Tuning a minibinder against Immunity protein 50

The target was Immunity protein 50 from Hyphomicrobiales, or possibly one domain of it.

Target sequence: MVWSMDEILQIRVRAQQELAASLADIPGGRDVLDWFDGPPEFGDAEIVSLHLDRRGPITLRIALDHCGKSAIFVFDLAAWIDTDLRGFSHQNVISGLTLRRAEEREVQPWELGVGCRPGEWTIELGPCFGAYGTIRADIARIVIEQVPDA

Starting binder: SEEAEEFLREMTSVRVERVRKRAKDDPDPKGQLLALMREIVEKLGLLDPEVAKVAKGYVEASEATDDVAEQLDNLEVILFLYIKRAFEKAR

Backbone model:
């Protein structure tokens, strides 16, 4: 079967629309859309850090250059997280980022009482070099920190 | 179409170039490239197990060489097979 460019473009537009809709549903996400004039591309973005503190904030920091704008995205993750992040190294570059509402699922009897609740997000970090995987969390907000040039 | 095929090859080439740049700064590029290739083959296996078998041969070829250029060539084949199947599934 031969593919058409229309089919490829439709798939890409749908993915961008889904990301934009997801950002719009997160506190601070509209500011991200306004900053980049639309949903940014996360290809070649870098996982700066995942900070885990039982008494403090849980944050995911993603560095991105998009359309001449450099920023660090800070995901403020509330309450708890369930992370399956693999291959963390000195370089952690992703092939993309998607945000998906966590679907309800049946929690198995042997799972300890942390489960996916309606309204939680799955953050999918595609592999490129170094770390990749998923983080399931309630995203309290997204903040953009501009990278100062001088 | 021929245009669509060329577009997918260009997408593949861009992603391989990103990997190549990072491999130059890595003290163990072979280990990182194999980890990436194995992850892509695993994902491809969920989409098309028969094509994943073909892709696994390129992983094995990469295991058998220390030549990073050959490893990157093999990655390009694996990634192109994956990208094609991912777009087919997204239709």
């Amino acid at each position: 079967m031969v593919w058409s460019m229309d089919e490829i473009l439709q798939i890409r537009v749908r993915a961008q629309q889904e990301l934009a809709a997801s950002l719009a549903d997160i506190p601070g996400g509209r500011d991200v859309l306004d900053w980049f004039d639309g949903p940014p591309e996360f290809g070649d973005a870098e996982i700066v850090s995942l900070h885990l503190d039982r008494r403090g904030p849980i944050t995911l920091r993603i560095a991105l250059d998009h359309c001449g704008k450099s920023a660090i995205f800070v995901f403020d993750l509330a309450a708890w997280i369930d992370t399956d992040l693999r291959g963390f190294s000195h370089q952690n570059v992703i092939s993309g980022l998607t945000l998906r509402r966590a679907e309800e699922r049946e929690v198995q009897p042997w799972e300890l009482g942390v489960g996916c609740r309606p309204g939680e997000w799955t953050i999918e970090l595609g592999p490129c070099f170094g770390a990749y995987g998923t983080i399931r969390a309630d995203i309290a907000r997204i903040v953009i920190e501009q990278v100062p040039d001088a | 179409s021929e245009e669509a095929e060329e577009f997918l090859r260009e997408m593949t080439s861009v992603r391989v170039e990103r990997v190549r740049k990072r491999a130059k700064d890595d003290p163990d590029p072979k280990g990182q490239l194999l980890a990436l290739m194995r992850e892509i083959v695993e994902k491809l296996g969920l989409l098309d197990p028969e094509v994943a078998k073909v892709a696994k041969g390129y992983v094995e070829a990469s295991e058998a060489t220390d030549d990073v250029a050959e490893q990157l060539d093999n990655l390009e084949v694996i990634l192109f097979l994956y990208i094609k199947r991912a777009f087919e599934k997204a239709r």

All structures and effects on binding here are predictions from computer modelling, and none was measured.

The first mutant combined F7->D, R15->H, E39->D and A90->E. F7 had rested on the target's M5, I8 and R12, R15 had grazed its S95 and P127, E39 had hydrogen-bonded to its Y132, and A90 had met its I11 and R14. The mutant ranked far below the start, with no reliable pose. Putting acids against a greasy target helix was one plausible cause.

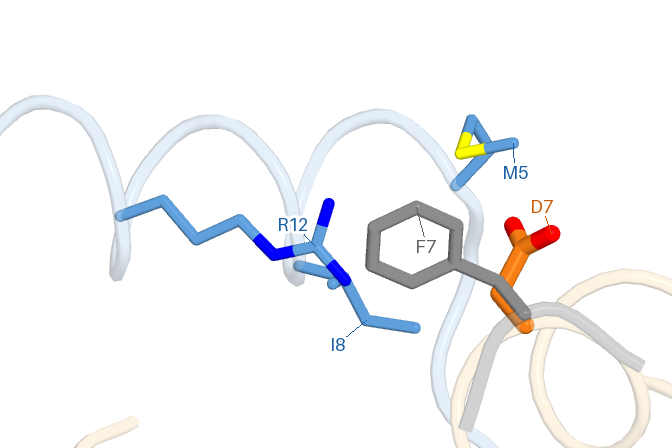
F7->D beside target M5, I8 and R12, with the old side chain gray, the new one orange and target residues blue. Throughout, dashed lines are the polar contacts of just the one model drawn; only those that persist from model to model count as bonds in the text.

Next came R18->Y, Q32->K and A35->E. R18 had lain against target G43 and D44 and Q32 against target F129, while A35 had no steady partner. Predicted binding was badly impaired. The binder could not be placed confidently, leaving no contacts to show why.

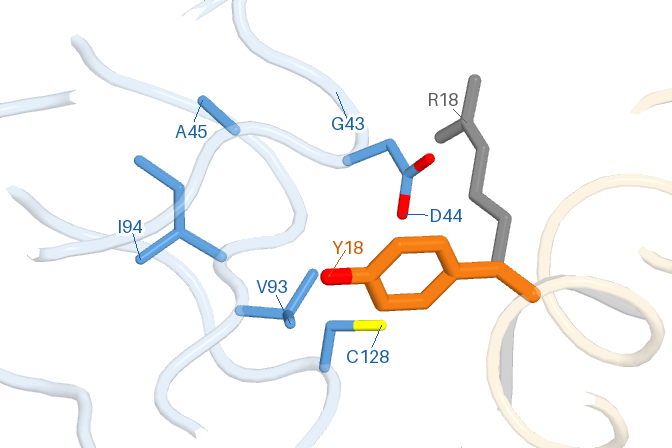
R18->Y, overlaid on the earlier pose, near target G43 and D44.

F7->L, Q32->K and E88->L changed residues touching the target's M5/I8/R12 patch, F129 and W3, respectively. The prediction was about level, so the start remained the incumbent. L7 lost target R12, K32 added a hydrogen bond to target H90, and L88 reached target M1 as well as W3. Gains and losses may have cancelled.

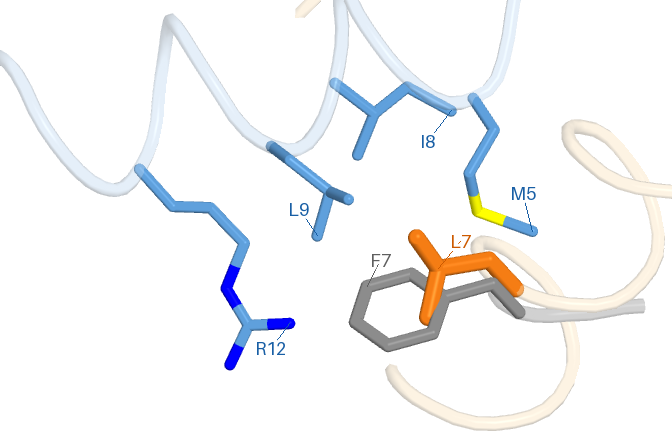
F7->L beside target M5, I8, L9 and R12.

Another mutant carried S1->V, R18->Y and E88->L. S1 had hydrogen-bonded to the backbone of target W3, E88 had leaned on that tryptophan, and R18 had met target G43 and D44. It came out far behind, without a credible pose. Suspicion fell on Y18, shared with an earlier collapse.

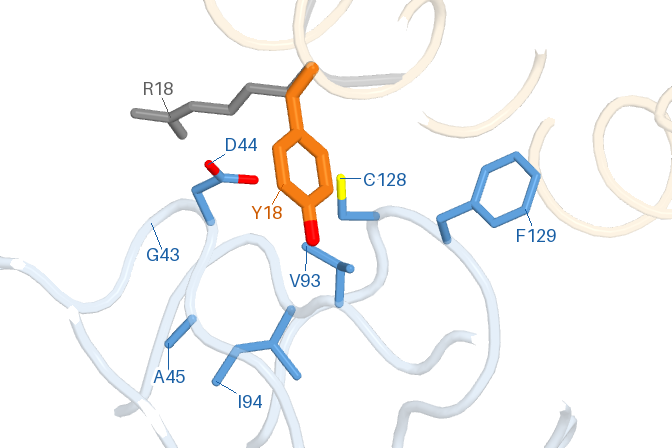
R18->Y, overlaid on the earlier pose, near target G43, D44 and F129.

Q32->K and E88->L, at the contacts with target F129 and W3, were then paired with E39->A, which removed the hydrogen bond to target Y132. This was expected to be a stronger binder and became the incumbent. A39 nestled against target P127 and Y132, K32 stayed on F129, and L88 covered M1 and W3. A nonpolar side chain probably suited the proline and tyrosine rings better than an acid, though the mutation was not tested alone.

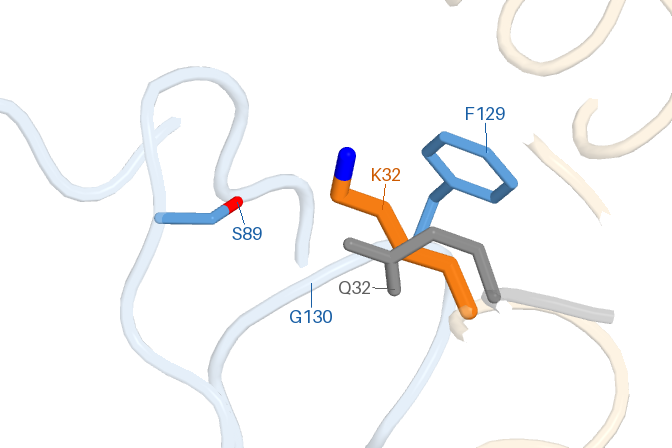
Q32->K beside target S89, F129 and G130.

E3->V and A4->Y altered the start of helix 1, where E3 had touched target M5 and A4 had sat against target W3 and S4. The pair ranked much lower and gave no dependable pose. Tyrosine may have been too large for alanine's space.

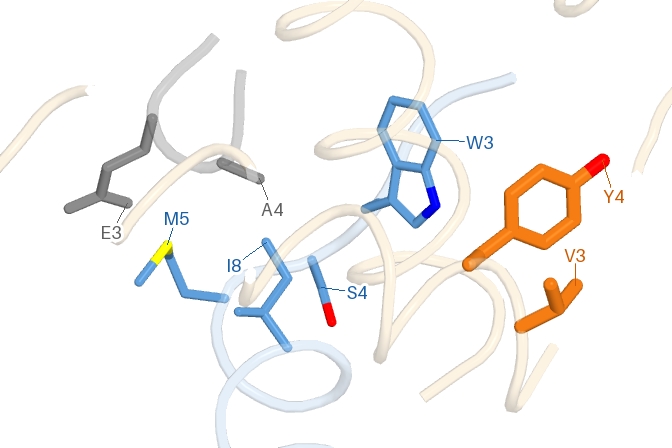
A4->Y and E3->V, overlaid on the earlier pose, near target W3, S4, M5 and I8.

R22->A, L36->M, K43->H and F87->N arrived together. R22 had salt-bridged target D44 and touched Q91, V93 and F129. L36 had covered target P127 and C128, K43 had paired with target E124, and F87 had lain on target I8, I11 and R12. The mutant fell far behind in the prediction, with no trustworthy placement. Losing either the arginine's network or the phenylalanine's hydrophobic surface could have been responsible.

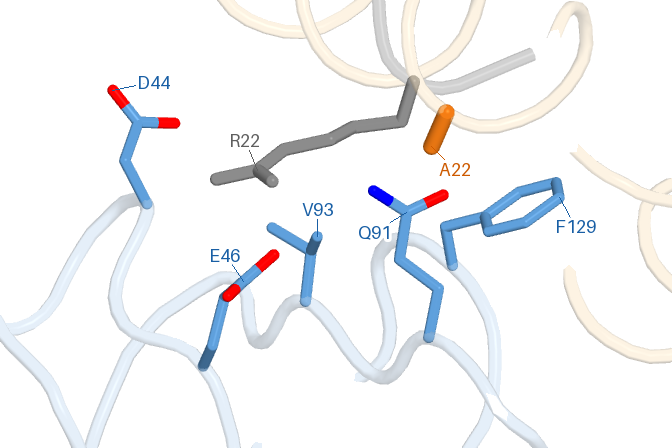
R22->A beside target D44, E46, Q91, V93 and F129.

Then came F7->L, P29->A, A39->V and V54->I. F7 had contacted target M5, I8 and R12, P29 had brushed target F129, A39 had met target P127 and Y132, and V54 had no lasting target contact. The set was predicted to improve binding, and all four were kept. L7 settled on target I8 and L9, while V39 retained alanine's partners, perhaps filling the space better. The binder's R22 also reached target E46, and its D26 and K32 hydrogen-bonded to target H90.

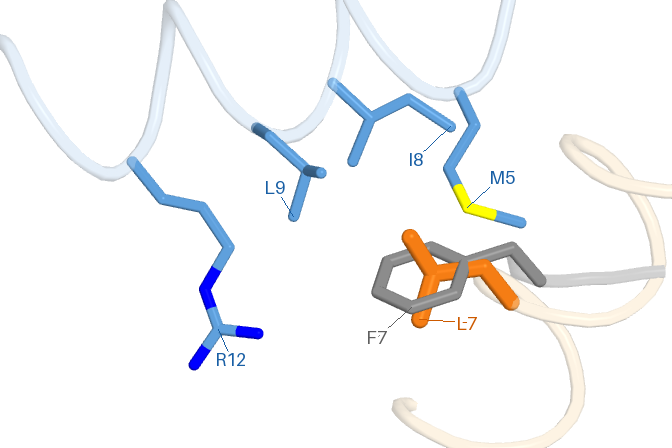
F7->L beside target M5, I8, L9 and R12.

R18->Y, at the contact with target G43 and D44, was tried with E76->A, which had no regular target partner. A much weaker binder was expected, and no convincing pose emerged. Tyrosine was the likelier culprit, being bulky and lacking arginine's positive charge beside the target's aspartate.

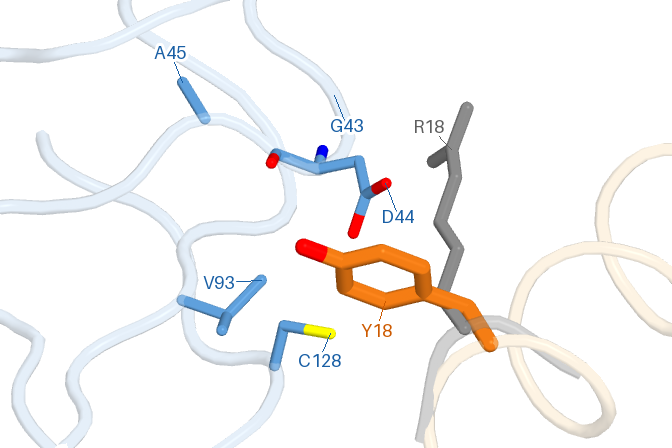
R18->Y, overlaid on the earlier pose, near target G43, D44 and V93.

The next mutant made D26->S, L36->I, K43->R and F87->L. D26 had hydrogen-bonded to target H90 and Q91, L36 and K43 had both touched target P127, and F87 had spanned target W3, I8, I11 and R12. It ranked lower. I36 added target F129 and Y132 and R43 stayed on P127, but L87 lost R12, S26 lost its hydrogen bonds, and the binder's R22 shed several contacts. A loosened polar network may have outweighed the extra packing.

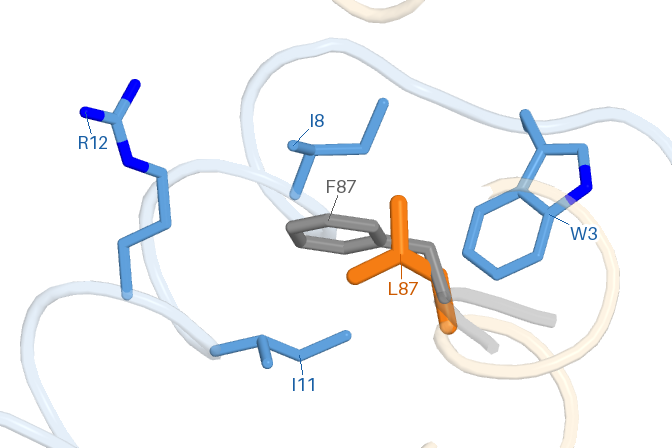
F87->L beside target W3, I8, I11 and R12.

A29->V, at a glancing contact with target F129, accompanied F87->L on the target's first helix. Predicted binding was essentially unchanged, and the incumbent stayed. V29 remained peripheral, and L87 kept target W3, I8 and I11 without R12. Leucine thus seemed adequate here, pointing to the other mutations in the previous setback.

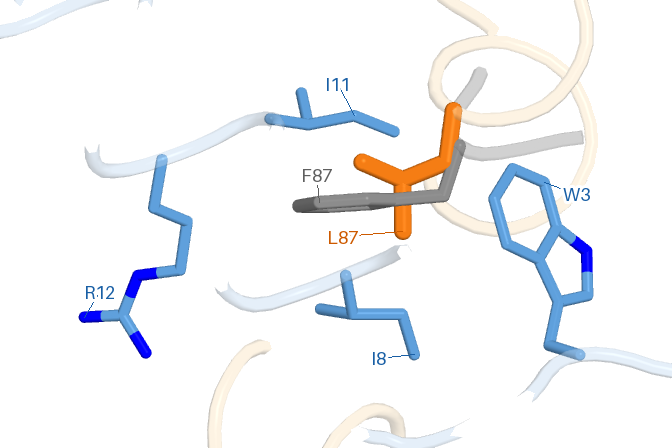
F87->L against target W3, I8, I11 and R12.

A29->P, K32->R, V39->E and A90->L followed. A29 and K32 had bordered target F129, with K32 hydrogen-bonding to target S89 and H90. V39 had sat on target P127 and Y132, and A90 had met target I11 and R14. The mutant came out far behind. P29 lost contact, R32 traded H90 for the backbone of Q91, and E39 and L90 kept the same partners. The binder's R22 lost target E46, and its D26 lost its bond to Q91. That disruption, or the returning acid at 39, may have been costly.

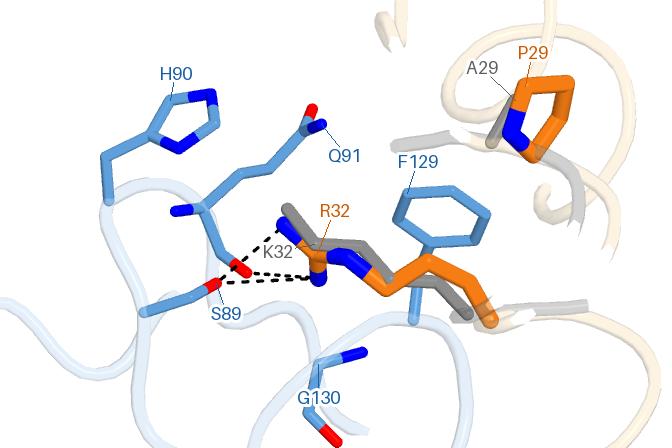
K32->R and A29->P beside target S89, H90, Q91 and F129.

E3->W and A23->Y put large rings where E3 had skimmed target M5 and A23 had pressed on target F129. They were predicted to impair binding severely, and the pose became uncertain. Crowding against F129 was a possible reason.

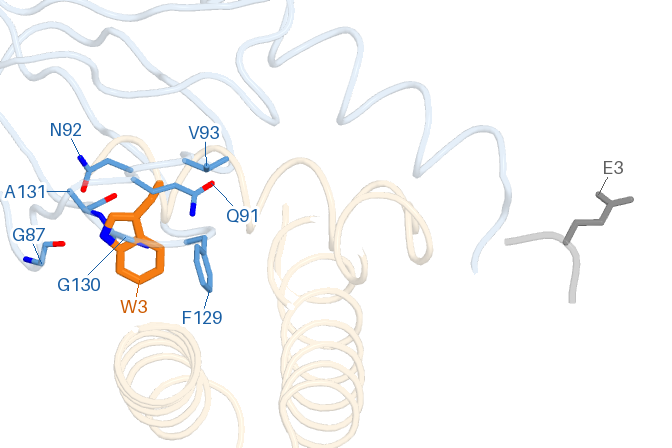
E3->W, overlaid on the earlier pose, with target Q91, V93 and F129.

A4->Y, next to target W3 and S4, returned with R15->Q, which lay just within reach of target S95 and P127. This ranked far lower. Y4 shifted onto target I8, Q15 only grazed S95, and the binder's S1 lost its hydrogen bonds to W3. The ring apparently pried the start of the binder away.

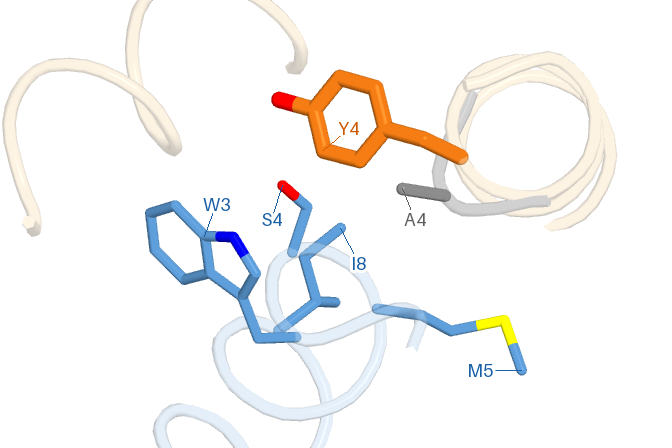
A4->Y beside target W3, S4, M5 and I8.

Another set comprised L7->A, V39->K, F87->E and A90->G. L7, F87 and A90 had together covered target W3, I8, L9, I11 and R12, and V39 had touched target P127 and Y132. The expected result was a far weaker binder. A7 reached only target M5, K39 only Y132 and E87 only W3, while G90 scarcely met I11. Stripping so much hydrophobic packing likely explained the drop.

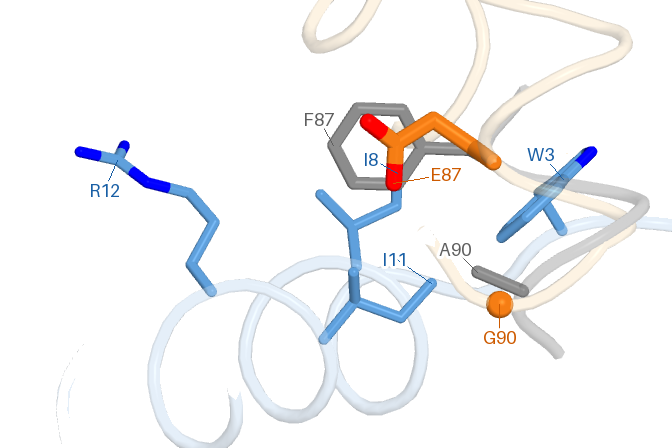
F87->E and A90->G beside target W3, I8, I11 and R12.

A35->E and K89->A changed two residues without steady target contacts. The mutant came out ahead in the prediction and became the incumbent. E35 lay against target Y132 and hydrogen-bonded to it, while A89 still had no partner. The new bond was the likelier benefit, although the binder's D26 and K32 lost theirs to target H90.

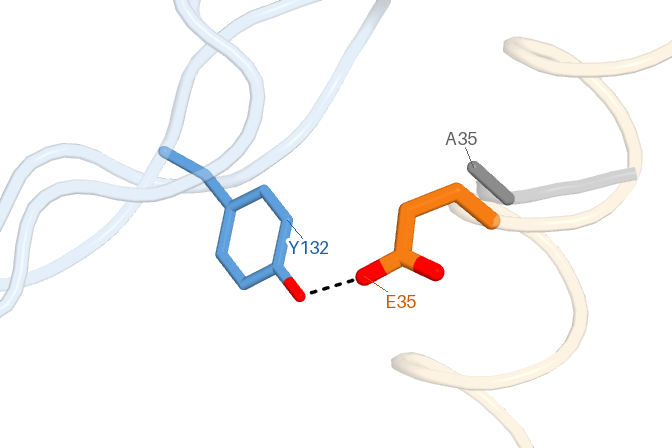
A35->E beside target Y132.

R18->Y was combined with V39->A, changing the contacts with target G43 and D44 and with target P127 and Y132. It ranked much lower, again without a reliable pose. Alanine at 39 had been tolerated earlier, whereas every mutant containing Y18 had collapsed, further implicating the tyrosine.

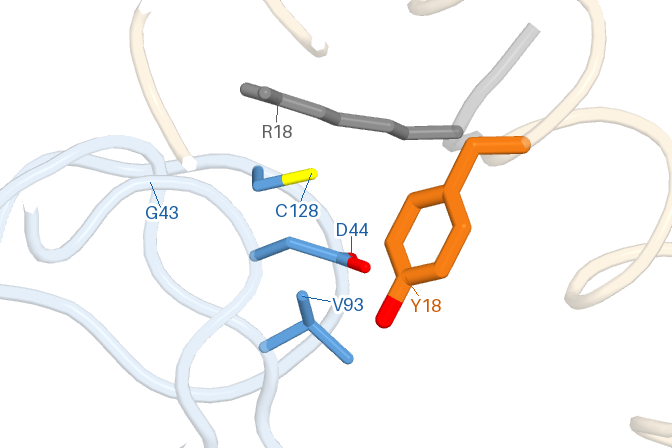
R18->Y, overlaid on the earlier pose, near target G43, D44, V93 and C128.

The best design carried F7->L, P29->A, Q32->K, A35->E, E39->V, V54->I, E88->L and K89->A. It ranked far above the start, with a confidently predicted interface.

Final binder: SEEAEELLREMTSVRVERVRKRAKDDPDAKGKLLELMRVIVEKLGLLDPEVAKIAKGYVEASEATDDVAEQLDNLEVILFLYIKRAFLAAR

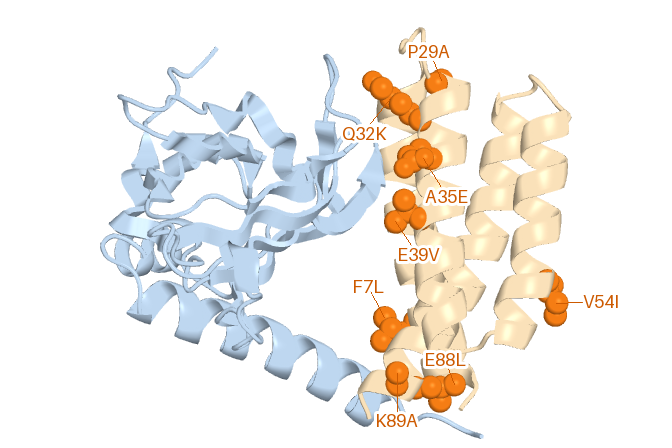
The final complex, with the target pale blue, the binder pale orange and side chains that differ from the start as orange spheres.

The predictions favor hydrophobic side chains over the target's N-terminal region, from M1 to R12: leucine at binder positions 7, 8 and 88, phenylalanine or leucine at 87, and alanine at 4 and 90, with S1 bonding to the backbone of target W3. Near target D44, E46 and Q91, they favor keeping the binder's R18, R22 and D26. Around target P127, C128, F129 and Y132, they favor nonpolar packing from V19, A23, L33, L36 and V39, edged by K32 and by E35's hydrogen bond to Y132.

Mutants with tyrosine at binder position 4, 18 or 23, an acid at 7, or a polar residue at 87 were predicted to bind much worse, as were those that put a charge back at 39. Because mutations always came in groups, these preferences are inferences, with the case against Y18 the best supported.